The binder covered a stretch of the tail fiber assembly protein from Enterobacterales made up of an exposed strand edge, hydrophobic side chains beside it, charged loops on either side and part of a helix. None of the designs was made or assayed, and all structures and effects on binding described here were computed.

Target sequence: MDKFTIINALDKNLYYTIDFIVGISGNTLPEVWTLDRLGDGYYKAQYQGAKVDPETGEATGGKWVETGGPSRDDIIAAADWQKNSAISEATTRIAPLQDAVDIGIATDEEQSSLLLWKKYRVFLNRIDTTTAPDITWPVKPL

Starting design, a 90-residue minibinder: ELTIFIKREPGPGKGPQSLVILSEKGTIKLFPGASALSREELEEELREKLRELLSKYDLSEEDIEELVEKLIEYVEERFGSEFRYRIEVQ

The two are predicted to dock like this:
């Protein structure tokens, strides 16, 4: 039996607010909450159709429904994530190629690949994500 | 006083979101992205950071380990076993 449990807190209109850890001494439960954990991909999730126990605040029997769309801040945040993820991937790909060049054993293929990945990362770094969703993404090498 | 929230921050459309583990004595942010560390190394680093954060509270070692395991399970459910992530501590 788990001593600690992660629940989803809801507002008075059954919208998801935050994940909350229960079982810590002195914690007060959110006024409304559910054990039916929200999945990924929602921007404004509502636990529609749920019945709330007035004594405990527990909501049960609901269904998670997307009721909104991404705000401008959400769109920019997603673009920031995509940019940073791609830069991180490029950095990971560059490291061993650069090592091979640095010690003088890089093949012609490794040297060419290094240049392509470096060019890709340069263009990624130039992206202004505040122009999202109107962003032209550079083409990832191979 | 120890109150732990987990805030989900937007990621790309249908992919995993960034997770922010919020507490009064510190914040650990996880976001999807490539890392030089292997998945196993990332998990070990996360465990270490969680233990370090939780040690700032009046918790038994048993409670700390149970919380760490619960939080690791939650992170793995959200990111999956194959996704790499970056860890920032504040």
């Amino acid at each position: 039996m788990d001593k600690f449990t992660i629940i989803n807190a809801l507002d008075k209109n059954l919208y998801y607010t935050i994940d909350f850890i229960v079982g810590i001494s002195g914690n007060t439960l959110p006024e409304v909450w559910t054990l039916d954990r929200l999945g990924d991909g929602y921007y404004k999730a509502q636990y529609q159709g749920a019945k709330v126990d007035p004594e405990t605040g527990e909501a049960t029997g609901g269904k998670w429904v997307e009721t909104g769309g991404p705000s401008r801040d959400d769109i920019i945040a997603a673009a920031d994530w995509q940019k940073n993820s791609a830069i991180s991937e490029a950095t990971t790909r560059i490291a061993p190629l650069q090592d091979a060049v640095d010690i003088g054993i890089a093949t012609d293929e490794e040297q060419s690949s290094l240049l392509l990945w470096k060019k890709y990362r340069v263009f990624l770094n130039r992206i202004d994500t505040t122009t999202a969703p109107d962003i032209t993404w550079p083409v990832k090498p191979l | 006083e120890l109150t732990i929230f987990i805030k989900r921050e937007p990621g790309p459309g249908k992919g995993p979101q960034s997770l922010v583990i919020l507490s009064e004595k510190g914040t650990i942010k996880l976001f999807p992205g490539a890392s030089a560390l292997s998945r196993e190394e990332l998990e070990e680093e996360l465990r270490e950071k969680l233990r370090e954060l939780l040690s700032k509270y009046d918790l038994s070692e048993e409670d700390i380990e149970e919380l760490v395991e619960k939080l690791i399970e939650y992170v793995e459910e959200r990111f999956g076993s194959e996704f790499r992530y970056r860890i920032e501590v504040q």

The binder's first strand paired with the target's strand at Asp19. Its second helix ran from the target's Lys3 and Phe4, past Ile21, to Arg37 and Asp40, while its loop residue Pro12 reached the target's Trp81. Every swap was made in the binder, and each mutant was built on and compared with the working design, the best one up to that point.

The first mutant changed Phe5 to Met in the first strand, where the ring had rested against the target's Ile18 and Phe20. Predicted binding was reduced. Met5 met the same residues, though the binder's Pro32 lost touch with the target's Trp81. A flexible chain may have covered this hydrophobic patch less well than a flat ring.

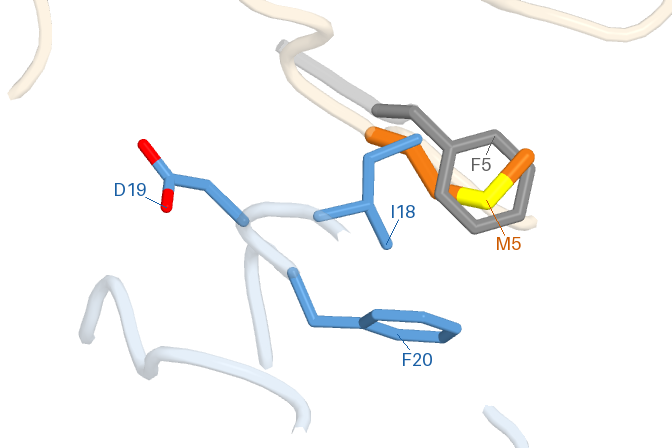
Phe5 to Met beside the target's Ile18, Asp19 and Phe20, with the old side chain gray, the new one orange and target residues blue. Here and below, any dashes link polar atoms that lie close in one sampled model; a bond that most other predictions lack is treated as absent in the text.

Phe5 to Met was next combined with Lys14 to Pro and Arg78 to His. Lys14, in a loop, had no consistent partner, while Arg78, in the second helix, formed a salt bridge with the target's Asp40 and a hydrogen bond to its Leu38 backbone. The predicted effect was positive, and this became the working design. Pro14 made a backbone contact with the target's Gly41, and His78 hydrogen-bonded to Asp40. Since Met5 alone had been unfavorable, the gain probably involved one or both of the other swaps, perhaps through a stiffer loop.

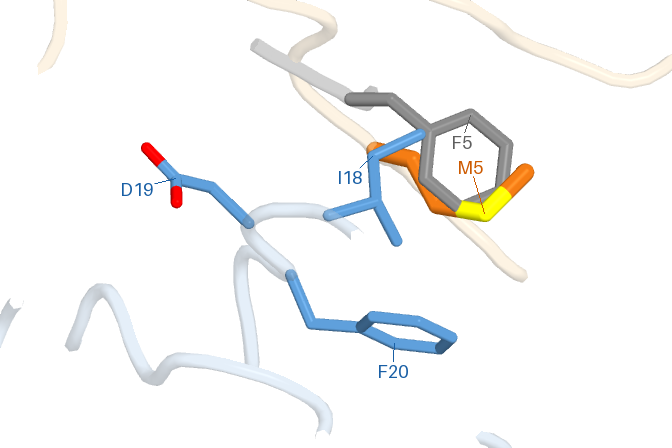
Phe5 to Met in the combined mutant, with the target's Ile18, Asp19 and Phe20.

Tyr74 to Asp replaced a second-helix ring that leaned on the target's Ile6 and hydrogen-bonded to its Asp19. Predicted binding was sharply reduced. Asp74 still touched Ile6 and gained a salt bridge with the target's Arg37, but the bond to Asp19 was gone. A short acid probably suited neither the hydrophobic surface nor the nearby negative charge.

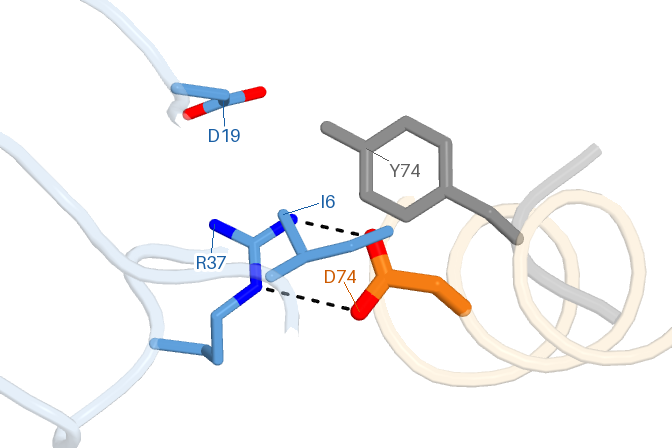
Tyr74 to Asp, with the target's Ile6, Asp19 and Arg37.

Earlier in that helix, Glu66 lay against the target's Lys3 and Phe4, and it was swapped to Ala. This improved predicted binding, and Ala66 was carried forward. It kept both contacts. The glutamate had formed no salt bridge there, so a small, helix-favoring residue may have served as well without holding a charge against an aromatic ring.

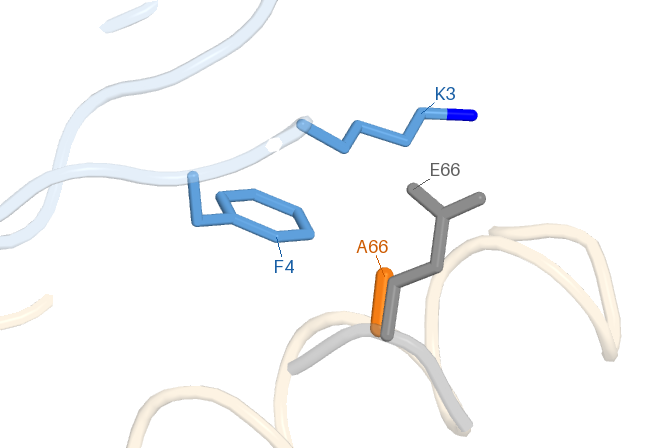
Glu66 to Ala beside the target's Lys3 and Phe4.

Arg8 to Leu altered a first-strand residue that formed salt bridges with the target's Asp19 and Asp40 and hydrogen bonds to its Tyr16 and the backbone of Leu38 and Gly39. The swap had a negative predicted effect. Leu8 only grazed Asp40, and a hydrocarbon side chain presumably had little to offer a site lined with acids and backbone oxygens.

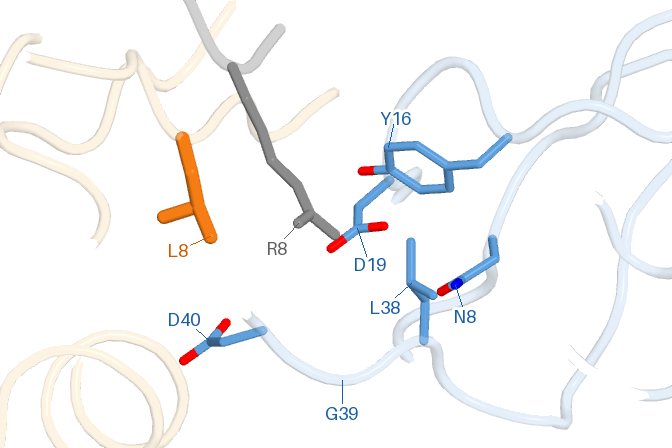
Arg8 to Leu among the target's Asn8, Tyr16, Asp19, Leu38, Gly39 and Asp40.

Leu71 to Val shortened a second-helix side chain that sat on the target's Ile21. Predicted binding was essentially unchanged, and the working design kept leucine. Val71 hardly reached Ile21, suggesting that close contact from this position mattered little, perhaps because the binder's Ile4 and Leu67 also covered that residue.

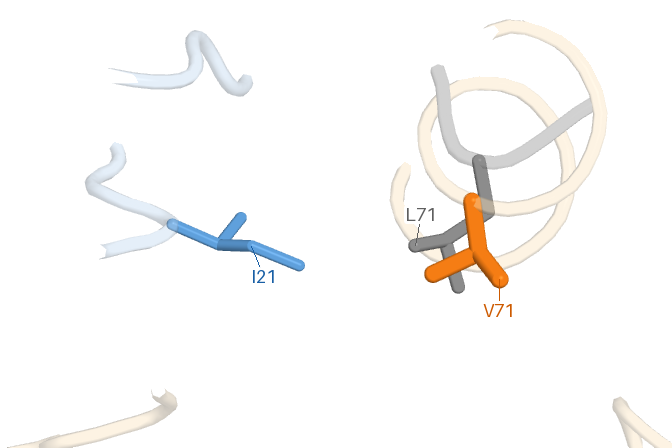
Leu71 to Val next to the target's Ile21.

In the loop after the first strand, Pro16, which brushed the target's Asp40, was changed to His. Predicted binding was greatly reduced. His16 lay against the target's Trp81, while the distant Leu2 and Thr3 of the binder lost hydrogen bonds to the target's Gly26 and Thr28. Proline may have held the loop in a useful shape, which its light contact would not reveal.

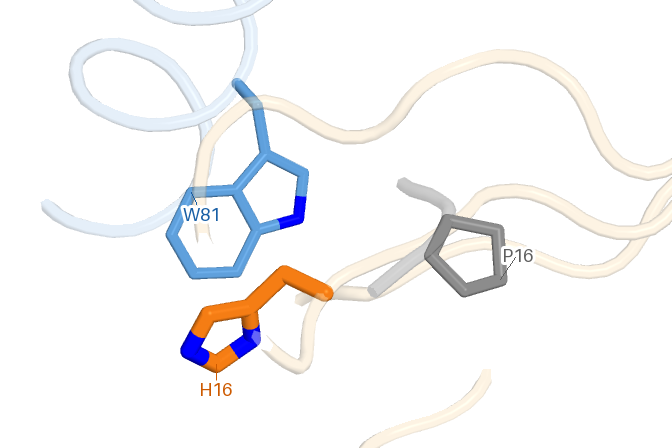
Pro16 to His near the target's Trp81, with the old binder laid onto the new pose.

Another mutant combined Pro16 to Lys, Ala66 to Ile and Leu67 to Asn. Pro16 had skimmed the target's Asp40, Ala66 had met its Lys3 and Phe4, and Leu67 had joined its Phe4 and Ile21. The predicted effect was strongly negative. The binder could not be placed reliably, so no new contacts could be read. Losing the proline, crowding position 66 and putting a polar group on a hydrophobic patch were all plausible causes.

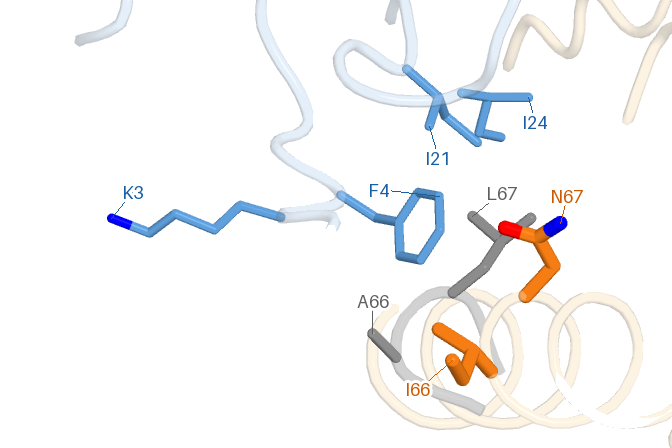
Leu67 to Asn and Ala66 to Ile, with the target's Lys3, Phe4, Ile21 and Ile24.

Ala36 to Pro, Leu67 to Ile and His78 to Asn were tried together. Ala36 sat in a loop with no regular target contact, Leu67 touched the target's Phe4 and Ile21, and His78 hydrogen-bonded to its Asp40. Together they reduced predicted binding. Pro36 found no partner, Ile67 traded the target's Ile21 for Ile24, and Asn78 lost the hydrogen bond. Either contact change could have contributed, as could strain from the proline.

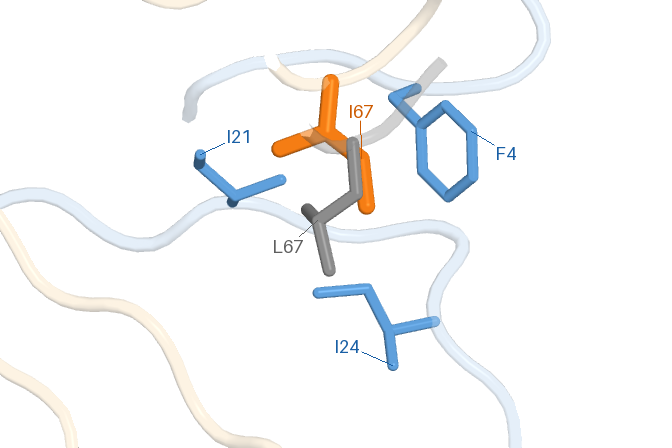
Leu67 to Ile, with the target's Phe4, Ile21 and Ile24.

The next swaps were Ile4 to Lys, Arg8 to Glu and Lys70 to Met. Ile4 had met the target's Ile21 through both backbone and side chain, Arg8 had bridged its Asp19 and Asp40, and Lys70 had crossed its Phe4 and Ile6 and paired with Asp2. Predicted binding was heavily reduced. The binder shifted, leaving Lys4 on the target's Ile18, Glu8 without a partner and Met70 on its Phe4, Thr5, Ile6 and Ile21. Reversing the charge beside the aspartates was a likely cause, though it was not isolated.

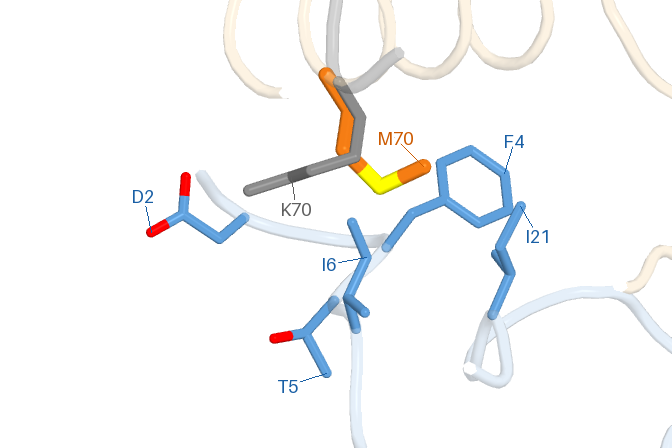
Lys70 to Met, with the target's Asp2, Phe4, Thr5, Ile6 and Ile21.

Ile4 to Thr came with Leu71 to Met and Glu77 to Tyr. Ile4 and Leu71 both contacted the target's Ile21, and Glu77 formed a salt bridge with its Arg37. The result was a large negative predicted effect. Thr4 kept the backbone bond, but its side chain met the target's Ile24 instead. Met71 touched the target's Ile6 and Ile21, and Tyr77 merely lay against Arg37. The lost charge pair and the more polar strand residue may both have counted.

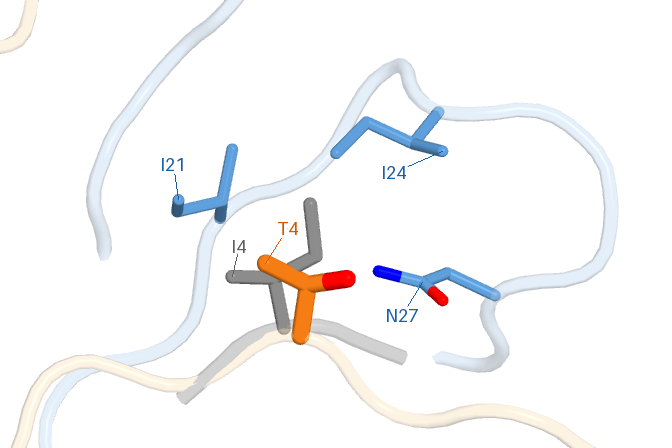
Ile4 to Thr, with the target's Ile21, Ile24 and Asn27.

Along the second helix, one mutant carried Ala66 to Ser, Lys70 to His and Glu77 to Asp. The old residues had touched, respectively, the target's Lys3 and Phe4, its Asp2, Phe4 and Ile6, and its Arg37. Predicted binding came out reduced. Asp77 kept the salt bridge, but Ser66 lost Lys3. His70 bonded to the Phe4 backbone while giving up Ile6 and the charge pair with Asp2. All the replacements also favor helices less, which may have added to the cost.

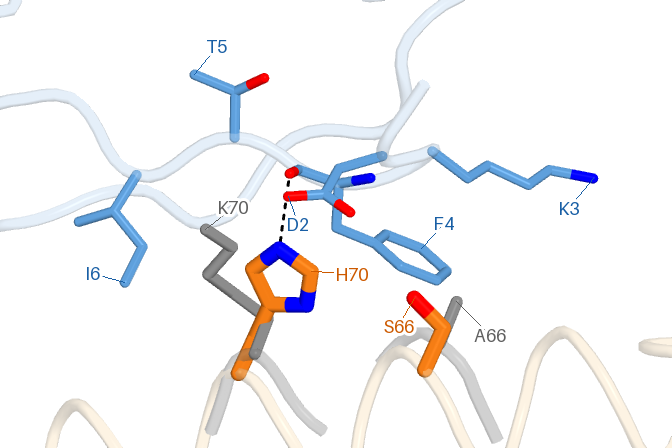
Lys70 to His and Ala66 to Ser, with the target's Asp2, Lys3, Phe4, Thr5 and Ile6.

Arg8 to Tyr returned to the residue linking the target's Tyr16, Asp19, Asp40 and loop backbone. Its predicted effect was markedly negative. Tyr8 made only glancing contact with the target's Tyr16, Asp40 and Gly41. A neutral ring, even with a hydroxyl, apparently could not replace arginine's charge and spread of hydrogen-bond donors.

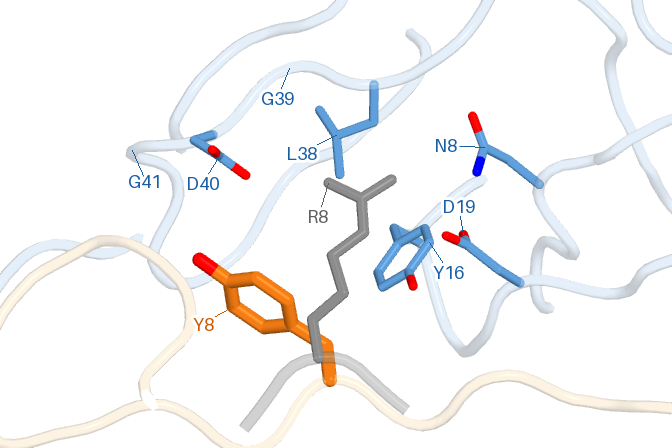
Arg8 to Tyr among the target's Asn8, Tyr16, Asp19, Leu38, Gly39, Asp40 and Gly41.

Aromatic residues entered with Leu59 to Phe, Leu67 to Tyr and Glu77 to Tyr. Leu59, in a loop, had grazed the target's Ile24, Leu67 had rested on its Phe4 and Ile21, and Glu77 had paired with its Arg37. This mutant's predicted binding was much reduced. Phe59 pressed on Ile24 and Tyr67 kept the same partners, but Tyr77 again forfeited the salt bridge. That loss or the added bulk could have been responsible.

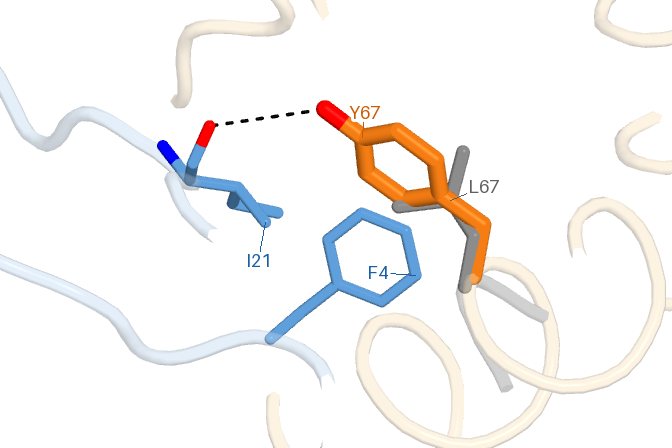
Leu67 to Tyr against the target's Phe4 and Ile21.

Arg8 to His put an imidazole in place of the side chain bridging the target's Asp19 and Asp40. Predicted binding was steeply reduced. His8 scarcely reached the target's Tyr16 and Asp19. Shorter and mostly uncharged, it probably failed to satisfy the acidic site, as leucine and tyrosine had.

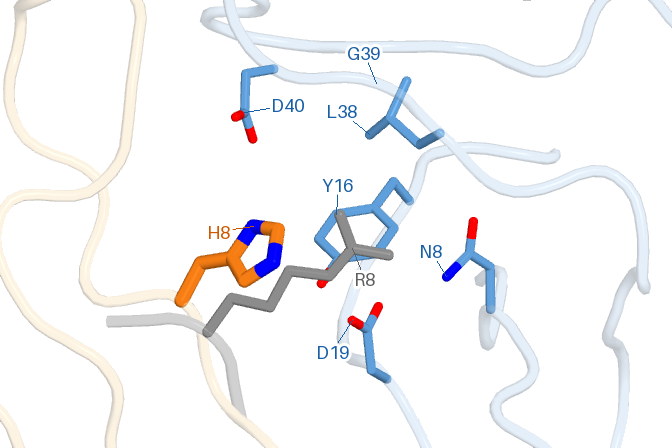
Arg8 to His among the target's Asn8, Tyr16, Asp19, Leu38, Gly39 and Asp40.

Near the binder's N-terminus, Leu2 was swapped to Glu. Its backbone had hydrogen-bonded to the target's Gly26, Asn27 and Thr28. The predicted effect was negative. Glu2 held no lasting contact, and the binder's Thr3 lost its bond to Thr28. Because the old bonds came from the backbone, leucine's side chain probably helped indirectly by positioning this end of the chain.

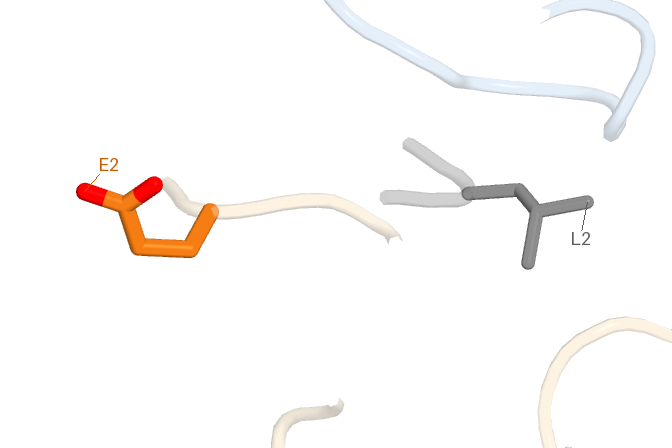
Leu2 to Glu, with the old binder laid onto the new pose and no target residue close enough to draw.

Pro10 to Lys changed a loop residue just past the first strand that had no settled contact with the target. Predicted binding was improved, and Lys10 joined the working design. It lay along the target's Tyr42 and Tyr43. Lysine's long chain and terminal charge both suit aromatic rings, so it likely extended the interface onto unused surface.

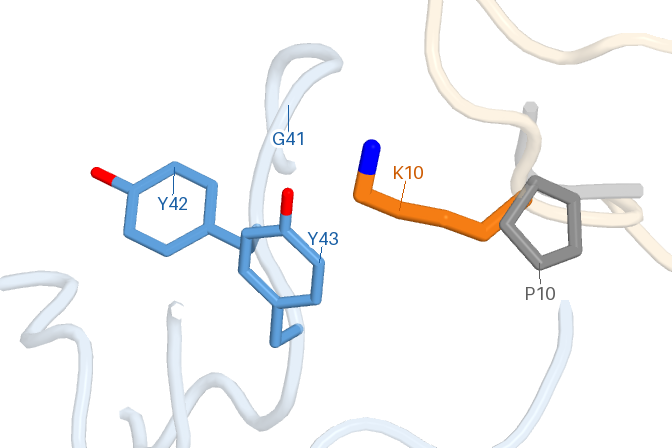
Pro10 to Lys, with the target's Gly41, Tyr42 and Tyr43.

Gln17 to Asn trimmed a second-strand residue that stayed clear of the target. The mutant showed reduced predicted binding. Asn17 had no partner either, so direct contacts did not explain the result. The binder's Lys10 lost the target's Tyr42 and its Pro14 lost Trp81, hinting at a change in the adjoining loop.

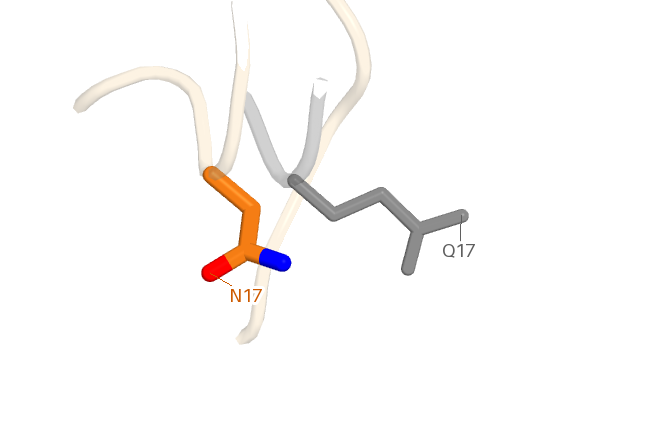
Gln17 to Asn, with no target residue close enough to draw.

Leu59 to Val shortened the loop residue at the fringe of the target's Ile24. There was no appreciable change in predicted binding, and leucine stayed. Val59 no longer reached the target, suggesting that this marginal contact had contributed little.

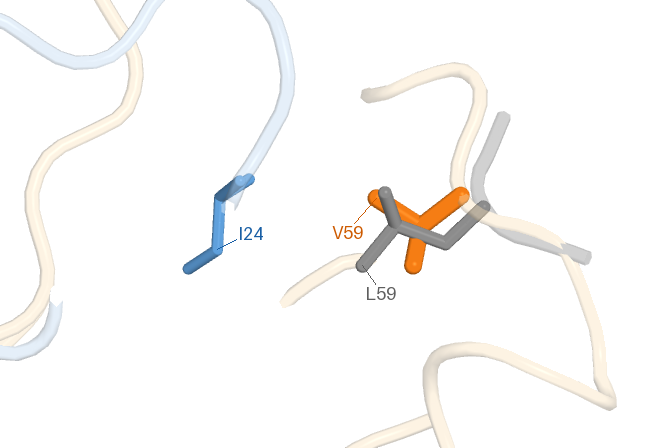
Leu59 to Val near the target's Ile24.

The best design overall carried Phe5 to Met, Pro10 to Lys, Lys14 to Pro, Glu66 to Ala and Arg78 to His. Its predicted binding was greatly improved over the start, and its interface was modelled with confidence.

Final design: ELTIMIKREKGPGPGPQSLVILSEKGTIKLFPGASALSREELEEELREKLRELLSKYDLSEEDIEALVEKLIEYVEEHFGSEFRYRIEVQ

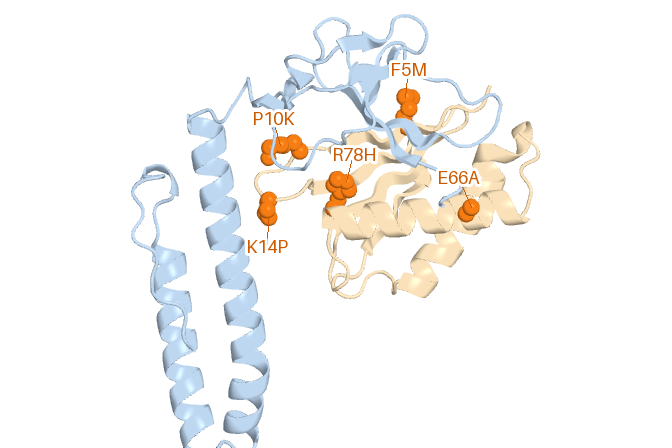
The final complex, with the target pale blue, the binder pale orange and side chains that differ from the start as orange spheres.

The predictions favored a binder that paired its first strand with the target's Asp19 and Ile21 and supplied the polar sites nearby. The clearest needs were arginine at binder position 8, for the target's Asp19, Asp40 and surrounding hydrogen-bond acceptors, and tyrosine at 74, spanning the target's Ile6 and Asp19. Single swaps also supported a small residue at 66 against the target's Phe4, lysine at 10 along its Tyr42 and Tyr43, and keeping the binder's Leu2, Pro16 and Gln17.

Combined swaps gave less certain support to hydrophobic side chains at binder positions 4 and 67 around the target's Ile21, lysine at 70 for its Asp2, an acid at 77 for its Arg37, and the pairing of Pro14 with His78 near its Asp40 loop. Met5 was retained without ever being shown to help, and positions 59 and 71 tolerated valine. The predictions argued against removing the positive charge at 8, placing an acid at 2 or 74, or accepting a new contact at the expense of established salt bridges and hydrogen bonds.